# Reading an antibody interface with a Serratia lipoprotein

The target is a Serratia membrane lipoprotein lipid attachment site-containing protein, or possibly one domain of it: MRKIILAIVATAIFSGCTTGQLENQKPIFSSHSNKSPEKYTKCLAPKWQDINSTASVIETENGFRITTQGLGALSMATIEPDGAGGSNVNVYAVSRGFNNLWERDAKGCL

The starting binder is an antibody Fv with heavy and light variable domains: VH: QVQLLESGAVLARPGTSVKISCKASGFTFTNYAFHWVKQRPGQGLEWIGGNDPFDGETMYDPKFQGRVTITADTSTSTVFMELSSLRSEDTAVYYCARGQNGIVDYWGQGTLVTVSS VL: DIQMTQSPSSLSASVGDRVTITCKASQDVGVDLSWYQQKPEKAPKSLIYYAKYLMDGVPSRFSGSGSGTDYTLTISSLQPEDFATYYCLQTEGNSYTFGGGTKVEIK

Computed backbone of the complex, before any changes:
Amino acid sequence: MRKIILAIVATAIFSGCTTGQLENQKPIFSSHSNKSPEKYTKCLAPKWQDINSTASVIETENGFRITTQGLGALSMATIEPDGAGGSNVNVYAVSRGFNNLWERDAKGCL
Amino acid sequence: QVQLLESGAVLARPGTSVKISCKASGFTFTNYAFHWVKQRPGQGLEWIGGNDPFDGETMYDPKFQGRVTITADTSTSTVFMELSSLRSEDTAVYYCARGQNGIVDYWGQGTLVTVSS
Amino acid sequence: DIQMTQSPSSLSASVGDRVTITCKASQDVGVDLSWYQQKPEKAPKSLIYYAKYLMDGVPSRFSGSGSGTDYTLTISSLQPEDFATYYCLQTEGNSYTFGGGTKVEIK
Repeated sequence: MRKIILAIVATAIFSGCTTGQLENQKPIFSSHSNKSPEKYTKCLAPKWQDINSTASVIETENGFRITTQGLGALSMATIEPDGAGGSNVNVYAVSRGFNNLWERDAKGCL
Repeated sequence: QVQLLESGAVLARPGTSVKISCKASGFTFTNYAFHWVKQRPGQGLEWIGGNDPFDGETMYDPKFQGRVTITADTSTSTVFMELSSLRSEDTAVYYCARGQNGIVDYWGQGTLVTVSS
Repeated sequence: DIQMTQSPSSLSASVGDRVTITCKASQDVGVDLSWYQQKPEKAPKSLIYYAKYLMDGVPSRFSGSGSGTDYTLTISSLQPEDFATYYCLQTEGNSYTFGGGTKVEIK
């Protein structure tokens, strides 16, 4: 497992990834928002639902998580308190190229 | 029902320009990027470029940079490709296709462009 | 720019044969590898996305595998309707690249 994590580009783990496996990858987008975690999540969740109707929100001990599913996890966002009323936002997705709607919408909600 | 309907065949002379279209229906236009793909007779598929109508982001293969312009009109849900300075090797079928998140999943019927000298 | 080397360029096979087609990318393309089937005079048809997932309606004799730079399309038992040209496509970068194609012909 440790050497496989170092080889983070091992695409076999991308195929049929769990949300936990996605979270172990480098985020495709990381940023800060002045919106509270709840307010940021209320912006992003509907936009991701428009892309993929499986989009769901889970409230966690550390904030919020939004996930979308296909034949495994497709995307995930973590939205956590920054300690000053805002949010630290991380987005993960199996695809990273041109026209990445997960990242586009996350930027739009900052 | 998803549809990509391309414009009709074109006969053009060398040195001129052609503009062909791809009208989309049956889905949210701005949730997809649109790609143009060239195929010469008996040859393989060649990606030309793409456009994301949401923000106008456009990408081109370097081989076509400077001769191709890909645009979109959200009011008519139509994507265009204009190719200038036409040459005989531009004789090909040109496909439009839609894509989302790295998945190109639907193709138009193709537009034949014939460049005759 | 990511180059895709597809092999073989052509092959001859009989109905019932197992067919394997490969694509090699010049750099890691992750899951952003798709496979297409094209019959003469027709638009390409999407078969496989994200390296291994079948599009709806694609028969289970088709499968995709691979990761990183090396990808494979397999037809487990070739059928008459499978004689066609096959292409891979990488969509990882901001410039997409098709493989050169593999023509599967009747032996």

Residues are numbered sequentially along each chain, without an antibody numbering scheme. Every structure and effect described here comes from computer prediction rather than measurement.

The site centers on a target loop running from Val94 to Asn100 and the helix that follows it. Heavy Ala33, His35, Asp52, Glu57 and Met59 surround target Phe98, while heavy Phe54 rests against target Arg104 and the heavy CDR3 loop reaches target Asn99, Leu101 and Trp102. The light chain meets target Val94, Ser95 and Leu71. Each variant is built from and compared with the reference, meaning the best design so far.

## Heavy Q100L/light Y96R

Heavy Gln100 packs against target Leu101, and light Tyr96 grazes target Phe98. The way I read the prediction, replacing them with leucine and arginine is a large loss for binding.

The model finds no reliable arrangement for the complex, leaving no new contacts to interpret. A positive charge near Phe98 could be costly, but either substitution might be responsible.

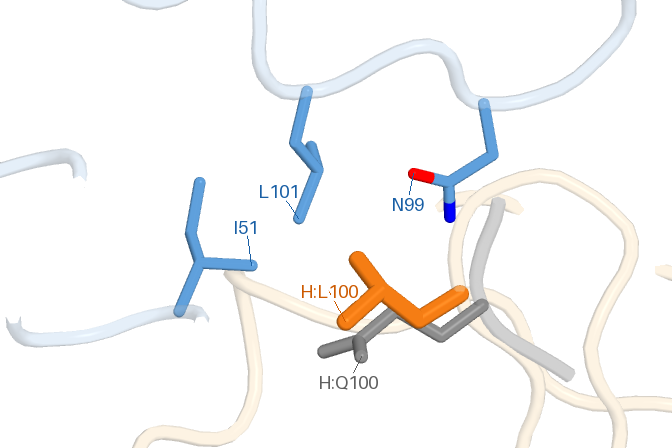
Heavy Q100L near target Ile51, Asn99 and Leu101, with the old side chain in gray, the new one in orange and target residues in blue. These views use one predicted model apiece and draw its polar contacts as dashes; the text follows the consensus of the predictions, so the two can differ.

## Heavy Q100I

Here the glutamine beside target Leu101 becomes isoleucine, with nothing else changed. The Q100I variant is predicted to bind the target worse.

Its placement is also uncertain. Isoleucine branches close to the backbone and has less reach than glutamine, which may suit this loop poorly. Hydrophobicity alone does not seem to be enough, even beside a leucine.

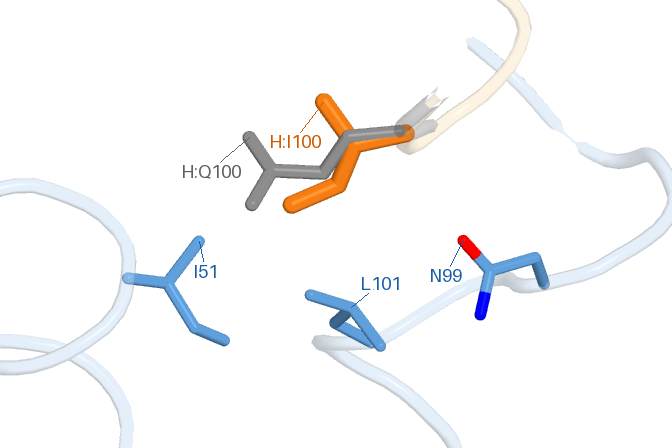
Heavy Q100I, with the designs superimposed, beside target Ile51, Asn99 and Leu101.

## Heavy T58A

Heavy Thr58 in CDR2 makes no consistent contact with the target, although both its neighbors touch target Phe98. In silico, the T58A variant's predicted affinity is on par with the reference.

Alanine makes no steady contact either, so this side chain probably contributes little to the interface. The threonine stays.

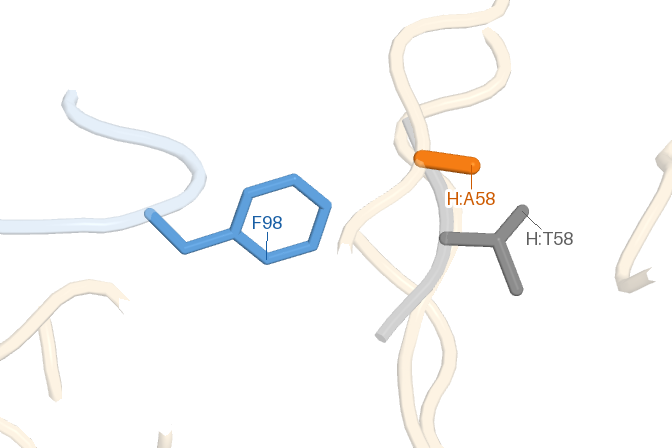
Heavy T58A and target Phe98.

## Light Y96H

Light Tyr96, at the fringe of target Phe98, becomes the smaller aromatic histidine. In simulations of the complex, the Y96H variant is predicted to bind about as favorably as the reference.

The faint contact disappears, as does a backbone hydrogen bond from heavy Ala33 to target Asn99. Neither appears essential, and the starting design remains the reference.

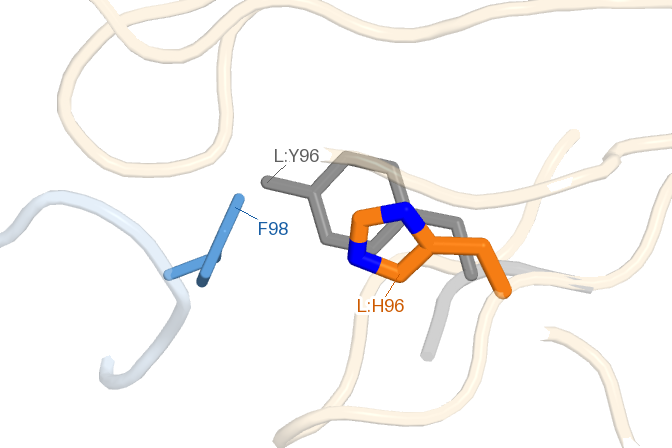
Light Y96H and target Phe98.

## Heavy F54Y/G99Q

Heavy Phe54 lies against target Arg104, while heavy Gly99 only brushes target Asn99. As I see the prediction, F54Y/G99Q is a gain for binding, and it becomes the reference.

Tyr54 keeps the contact with Arg104, and Gln99 lightly touches target Phe98 and Asn99. Heavy Asn31 now packs against target Leu101 and heavy Asp52 against Asn99, while backbone hydrogen bonds from heavy Ala33 to Asn99 and heavy Asn101 to target Ser95 are lost. Tyrosine may be a better partner for arginine, and glutamine may fill spare room, but their contributions cannot be separated.

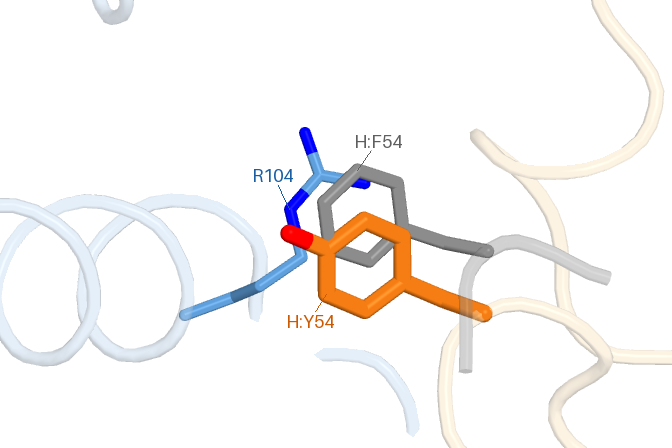
Heavy F54Y and target Arg104.

## Heavy N51W/Y54E

Heavy Asn51 has only a glancing contact with target Phe98, and heavy Tyr54 rests on target Arg104. The N51W/Y54E variant is expected to bind the target far worse.

No dependable pose emerges. Glutamate could in principle pair with arginine, but it gives up the flat ring that lay against it. The bulky tryptophan might equally distort heavy CDR2.

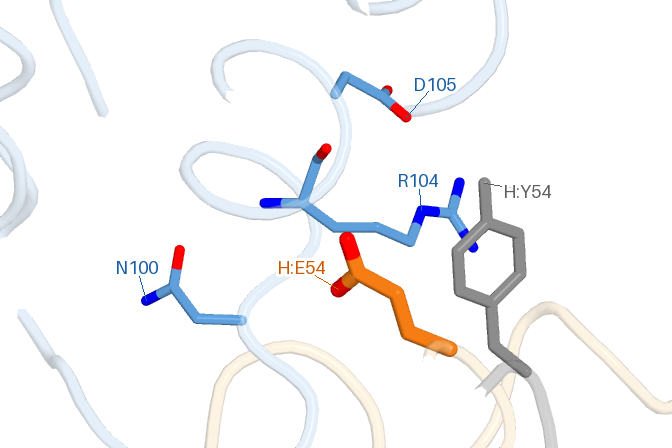
Heavy Y54E, with the designs superimposed, near target Asn100, Arg104 and Asp105.

## Heavy G102H/light V31S

Heavy Gly102 just reaches target Ser95 and Phe98, and light Val31 packs against Ser95. With histidine and serine in their places, computed affinity falls far below the reference.

The model cannot place this binder confidently. Histidine may crowd the target loop where glycine allowed a close approach, while serine removes a small nonpolar surface. Either could explain the drop.

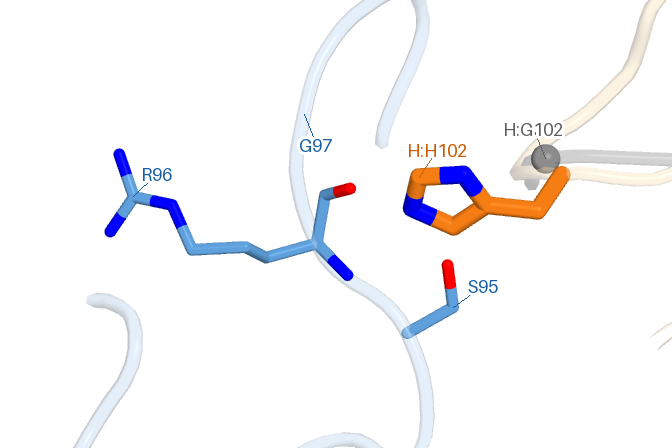
Heavy G102H, with the designs superimposed, beside target Ser95, Arg96 and Gly97.

## Heavy G50Q/light V31A

Heavy Gly50 skims target Phe98, and light Val31 again starts out against target Ser95. In simulations, the G50Q/V31A variant is predicted to bind much less favorably than the reference.

The complex has no well-defined pose, and glutamine may take up room that Phe98 needs. Both variants that shrink light Val31 also enlarge a heavy-chain glycine, so the valine's own importance remains unsettled.

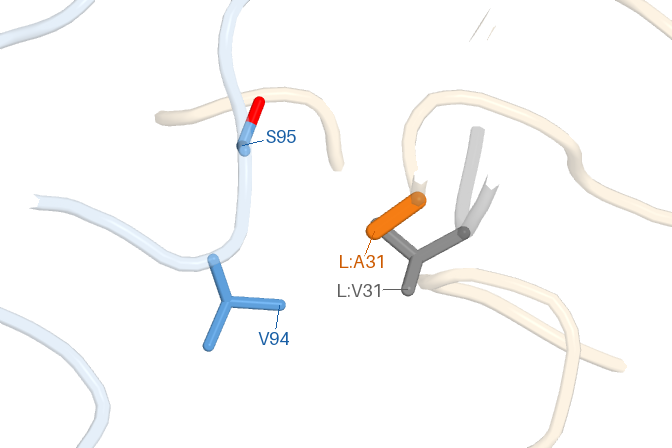
Light V31A beside target Val94 and Ser95.

## Heavy N51R

Heavy Asn51, marginally in contact with target Phe98, becomes arginine. To my eye, N51R is a predicted non-event for binding, and it is not carried forward.

Arginine touches Phe98 just as lightly. The position evidently tolerates a long, flexible side chain, though that does not tell us whether a rigid tryptophan would fit.

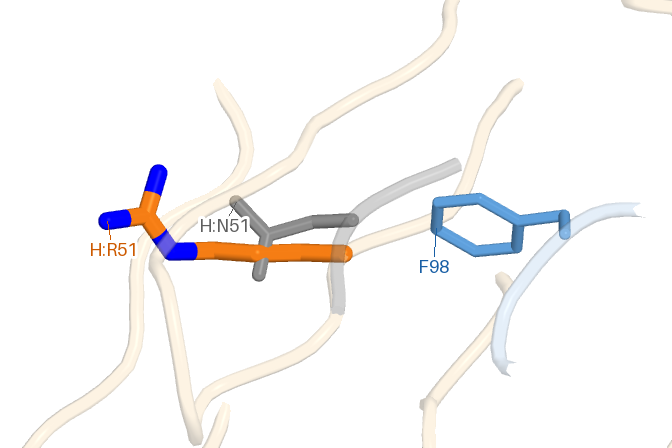
Heavy N51R and target Phe98.

## Light K52N/E92R

Neither light Lys52 in CDR2 nor light Glu92 in CDR3 touches the target consistently. The K52N/E92R variant is predicted to bind the target better and takes over as the reference.

Asn52 brushes target Ile13, Phe14, Ser15 and Leu71. Arg92 hydrogen-bonds to the backbone of target Val94 and packs against target Arg96, despite their shared positive charge. Light Asp32 gains a hydrogen bond to the Arg96 backbone, and light Tyr53 adds packing on target Gly70 and a hydrogen bond to the Leu71 backbone. Heavy Asn31 lets go of target Leu101, and light Tyr50 of Val94.

The broader light-chain grip probably outweighs those losses and the charge repulsion, although neither substitution is tested alone.

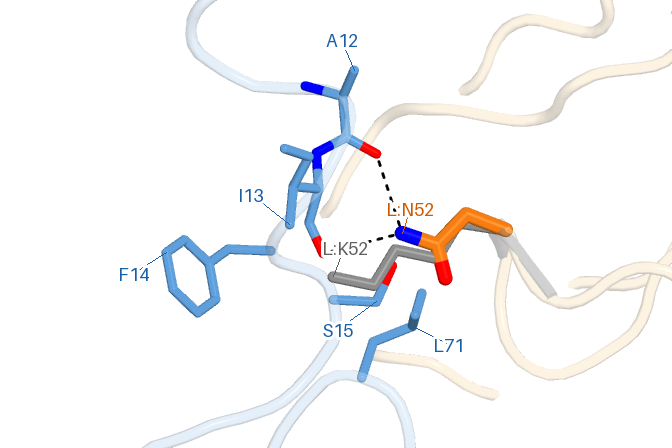
Light K52N, with the designs superimposed, near target Ala12, Ile13, Phe14, Ser15 and Leu71.

## Heavy Q100R

Heavy Gln100, still packed against target Leu101, now becomes arginine. In silico, the Q100R variant's predicted affinity improves, making it the reference.

Arginine keeps the Leu101 contact and extends to hydrogen-bond with the backbone of target Asp50. Heavy Asp52 gains a salt bridge with target Arg104 and stops packing on target Asn99, while heavy Asn31 loses a hydrogen bond to Arg104. Reach is a plausible advantage, since arginine can lie along the leucine and still touch a second stretch of the target.

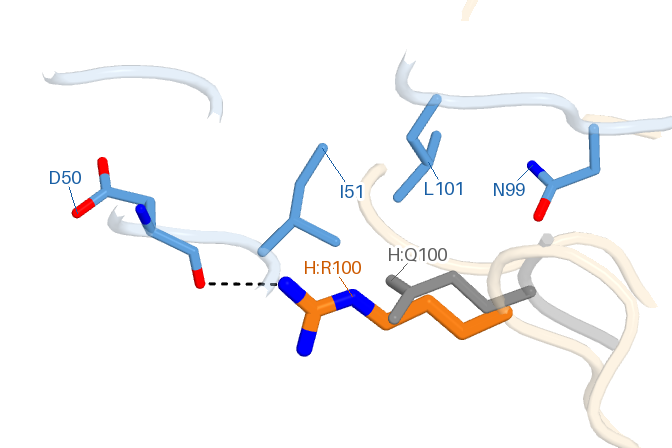
Heavy Q100R beside target Asp50, Ile51, Asn99 and Leu101.

## Heavy R100W

Heavy Arg100 spans target Leu101 and the backbone of target Asp50, and tryptophan now replaces it. In simulations, the R100W variant is predicted to bind more favorably than the reference, and it becomes the new reference.

The Asp50 hydrogen bond goes, but the indole ring packs against both target Ile51 and Leu101. The surrounding loop adjusts: heavy Gln99 packs on target Asn99, and the backbone of heavy Gly102 hydrogen-bonds to that residue. Heavy Asn101 gives up its backbone-to-backbone bond with Asn99 and its contact with target Trp102.

Arginine and tryptophan both reach a second target segment, which the shorter isoleucine, tried in an earlier background, may not manage. Covering two hydrophobic side chains seems more valuable here than the polar link.

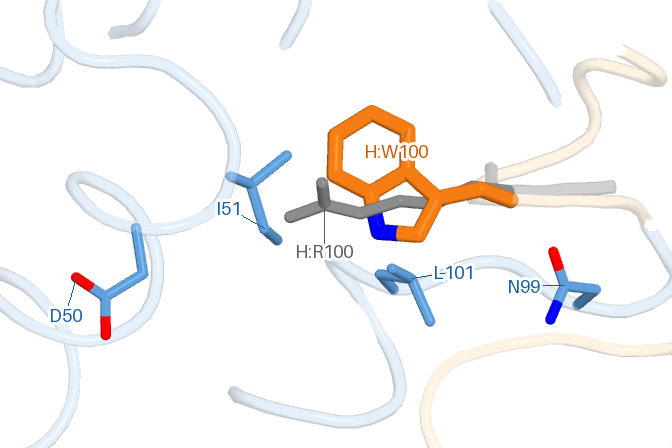
Heavy R100W beside target Asp50, Ile51, Asn99 and Leu101.

## Light D32N

Light Asp32 packs against target Ser95 and hydrogen-bonds to it and to the backbone of target Arg96. The way I see it, D32N is a predicted loss for binding.

Asparagine keeps all those contacts, and heavy Asn101 and light Tyr50 even gain packing on target Trp102, so the contacts do not explain the result. One possibility is that aspartate's negative charge helps offset target Arg96 and light Arg92.

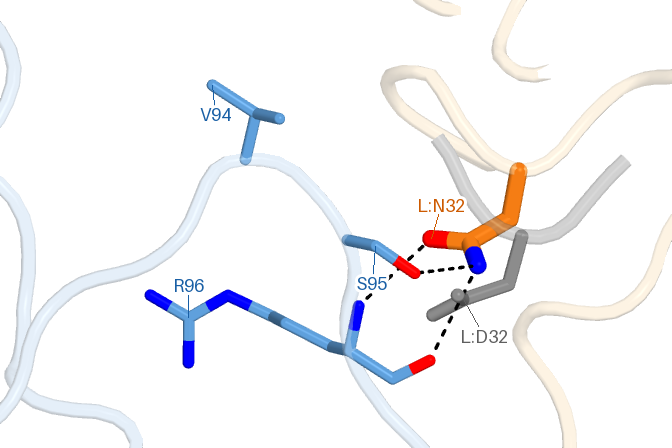
Light D32N beside target Val94, Ser95 and Arg96.

## Light Y53R/R92H

Light Tyr53 lies across target Gly70, Leu71 and Leu74 and hydrogen-bonds to the Leu71 backbone. Light Arg92 engages target Arg96 and the backbone of target Val94. The Y53R/R92H variant is predicted to bind the target much worse.

Arg53 only grazes the tyrosine's patch, and His92 makes no lasting contact. Heavy Gln99 and Gly102 also lose their hold on target Asn99, though heavy Thr30 gains a backbone hydrogen bond to target Arg104. Weakening two light-chain anchors together probably loosens the wider interface.

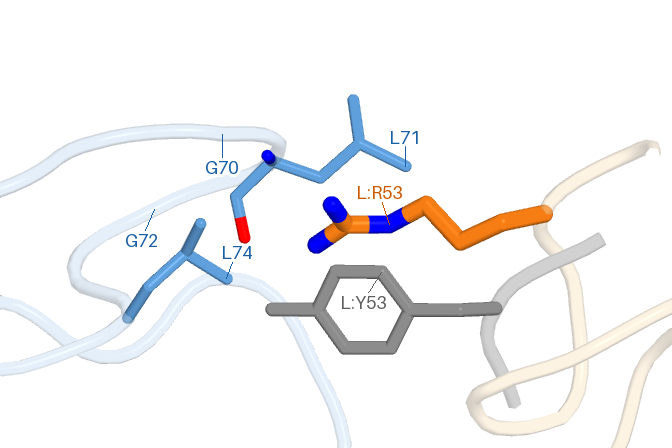
Light Y53R beside target Gly70, Leu71, Gly72 and Leu74.

## Heavy H35M/D52Q

Heavy His35 and Asp52 both pack against target Phe98. The aspartate also hydrogen-bonds to target Asn99 and forms a salt bridge with target Arg104. In silico, the H35M/D52Q variant's computed affinity declines sharply.

The binder shifts, and Met35 has no steady target contact. Gln52 packs on Phe98 and Asn99 and hydrogen-bonds to the Asn99 backbone, but cannot form the salt bridge. Heavy Asn31 and Gln99 find new hydrogen bonds, while heavy Asn101 and Gly102 lose backbone bonds to Asn99. The pocket around Phe98 has probably lost both shape and a useful charge.

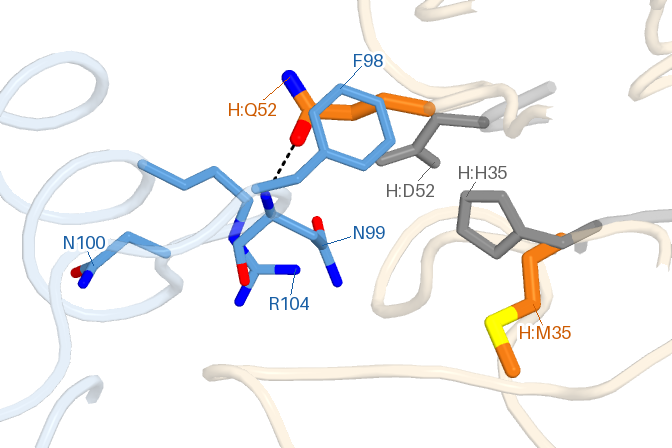
Heavy H35M/D52Q near target Phe98, Asn99, Asn100 and Arg104.

## Heavy A33D/light Y53H

Heavy Ala33 sits against target Phe98 and Asn99, while light Tyr53 covers target Gly70, Leu71 and Leu74 and bonds to the Leu71 backbone. In simulations, the A33D/Y53H variant is predicted to bind far less favorably than the reference.

The model settles on no trustworthy pose. Aspartate may bury a charge against Phe98, and histidine offers the leucines a smaller, more polar ring. Either or both could be responsible.

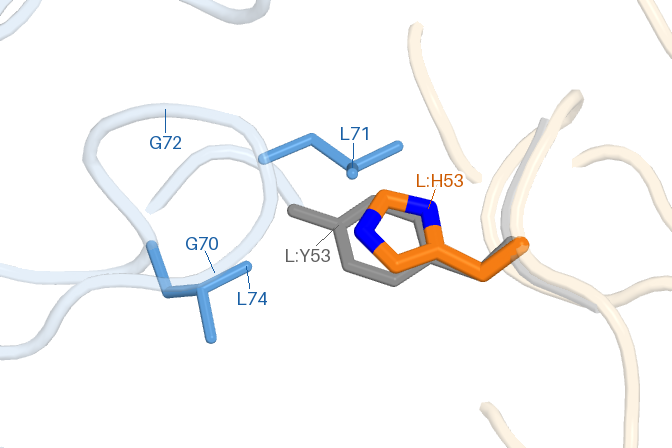
Light Y53H, with the designs superimposed, beside target Gly70, Leu71, Gly72 and Leu74.

## What this target wants

The best design is the R100W variant, which differs from the start by heavy F54Y/G99Q/Q100W and light K52N/E92R. Its interface is confidently modelled, and it is predicted to bind far better than the starting antibody.

Its sequence is: VH: QVQLLESGAVLARPGTSVKISCKASGFTFTNYAFHWVKQRPGQGLEWIGGNDPYDGETMYDPKFQGRVTITADTSTSTVFMELSSLRSEDTAVYYCARQWNGIVDYWGQGTLVTVSS VL: DIQMTQSPSSLSASVGDRVTITCKASQDVGVDLSWYQQKPEKAPKSLIYYANYLMDGVPSRFSGSGSGTDYTLTISSLQPEDFATYYCLQTRGNSYTFGGGTKVEIK

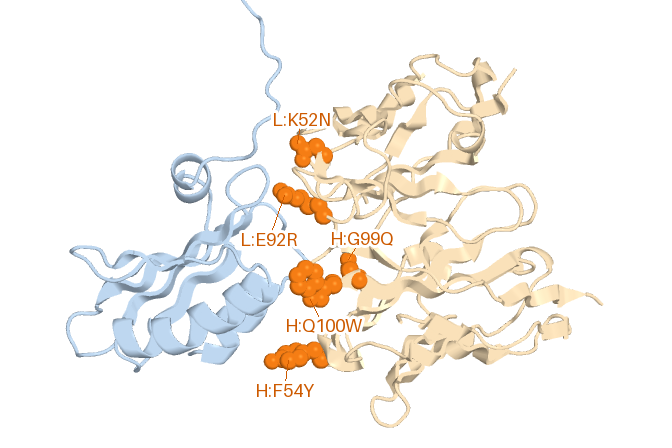
The whole final complex, with the target in pale blue, the binder in pale orange and side chains that differ from the start as orange spheres.

The predictions favor a snug pocket for target Phe98, formed by heavy Ala33, His35, Asp52, Glu57 and Met59, with heavy Gln99 and the CDR3 backbone holding target Asn99. Target Arg104 is met by an aromatic ring at heavy 54 and an acid at heavy 52. The clearest single-position preference is at heavy 100, where tryptophan covers target Ile51 and Leu101.

On the light chain, they favor a negative charge at Asp32, beside target Ser95 and Arg96. The best design also keeps Val31 against target Val94 and Ser95, Tyr53 over the target's Leu71 and Leu74 patch, and Arg92 reaching the Val94 backbone, though evidence for these comes from paired substitutions. Heavy 51 and 58 and light 96 each accept a change with little effect.

The predictions argue against isoleucine at heavy 100 and neutral asparagine at light 32. More tentatively, they discourage enlarging heavy Gly50 or Gly102, placing a charge at heavy 33, or replacing the tyrosines at heavy 54 and light 53 with more polar side chains.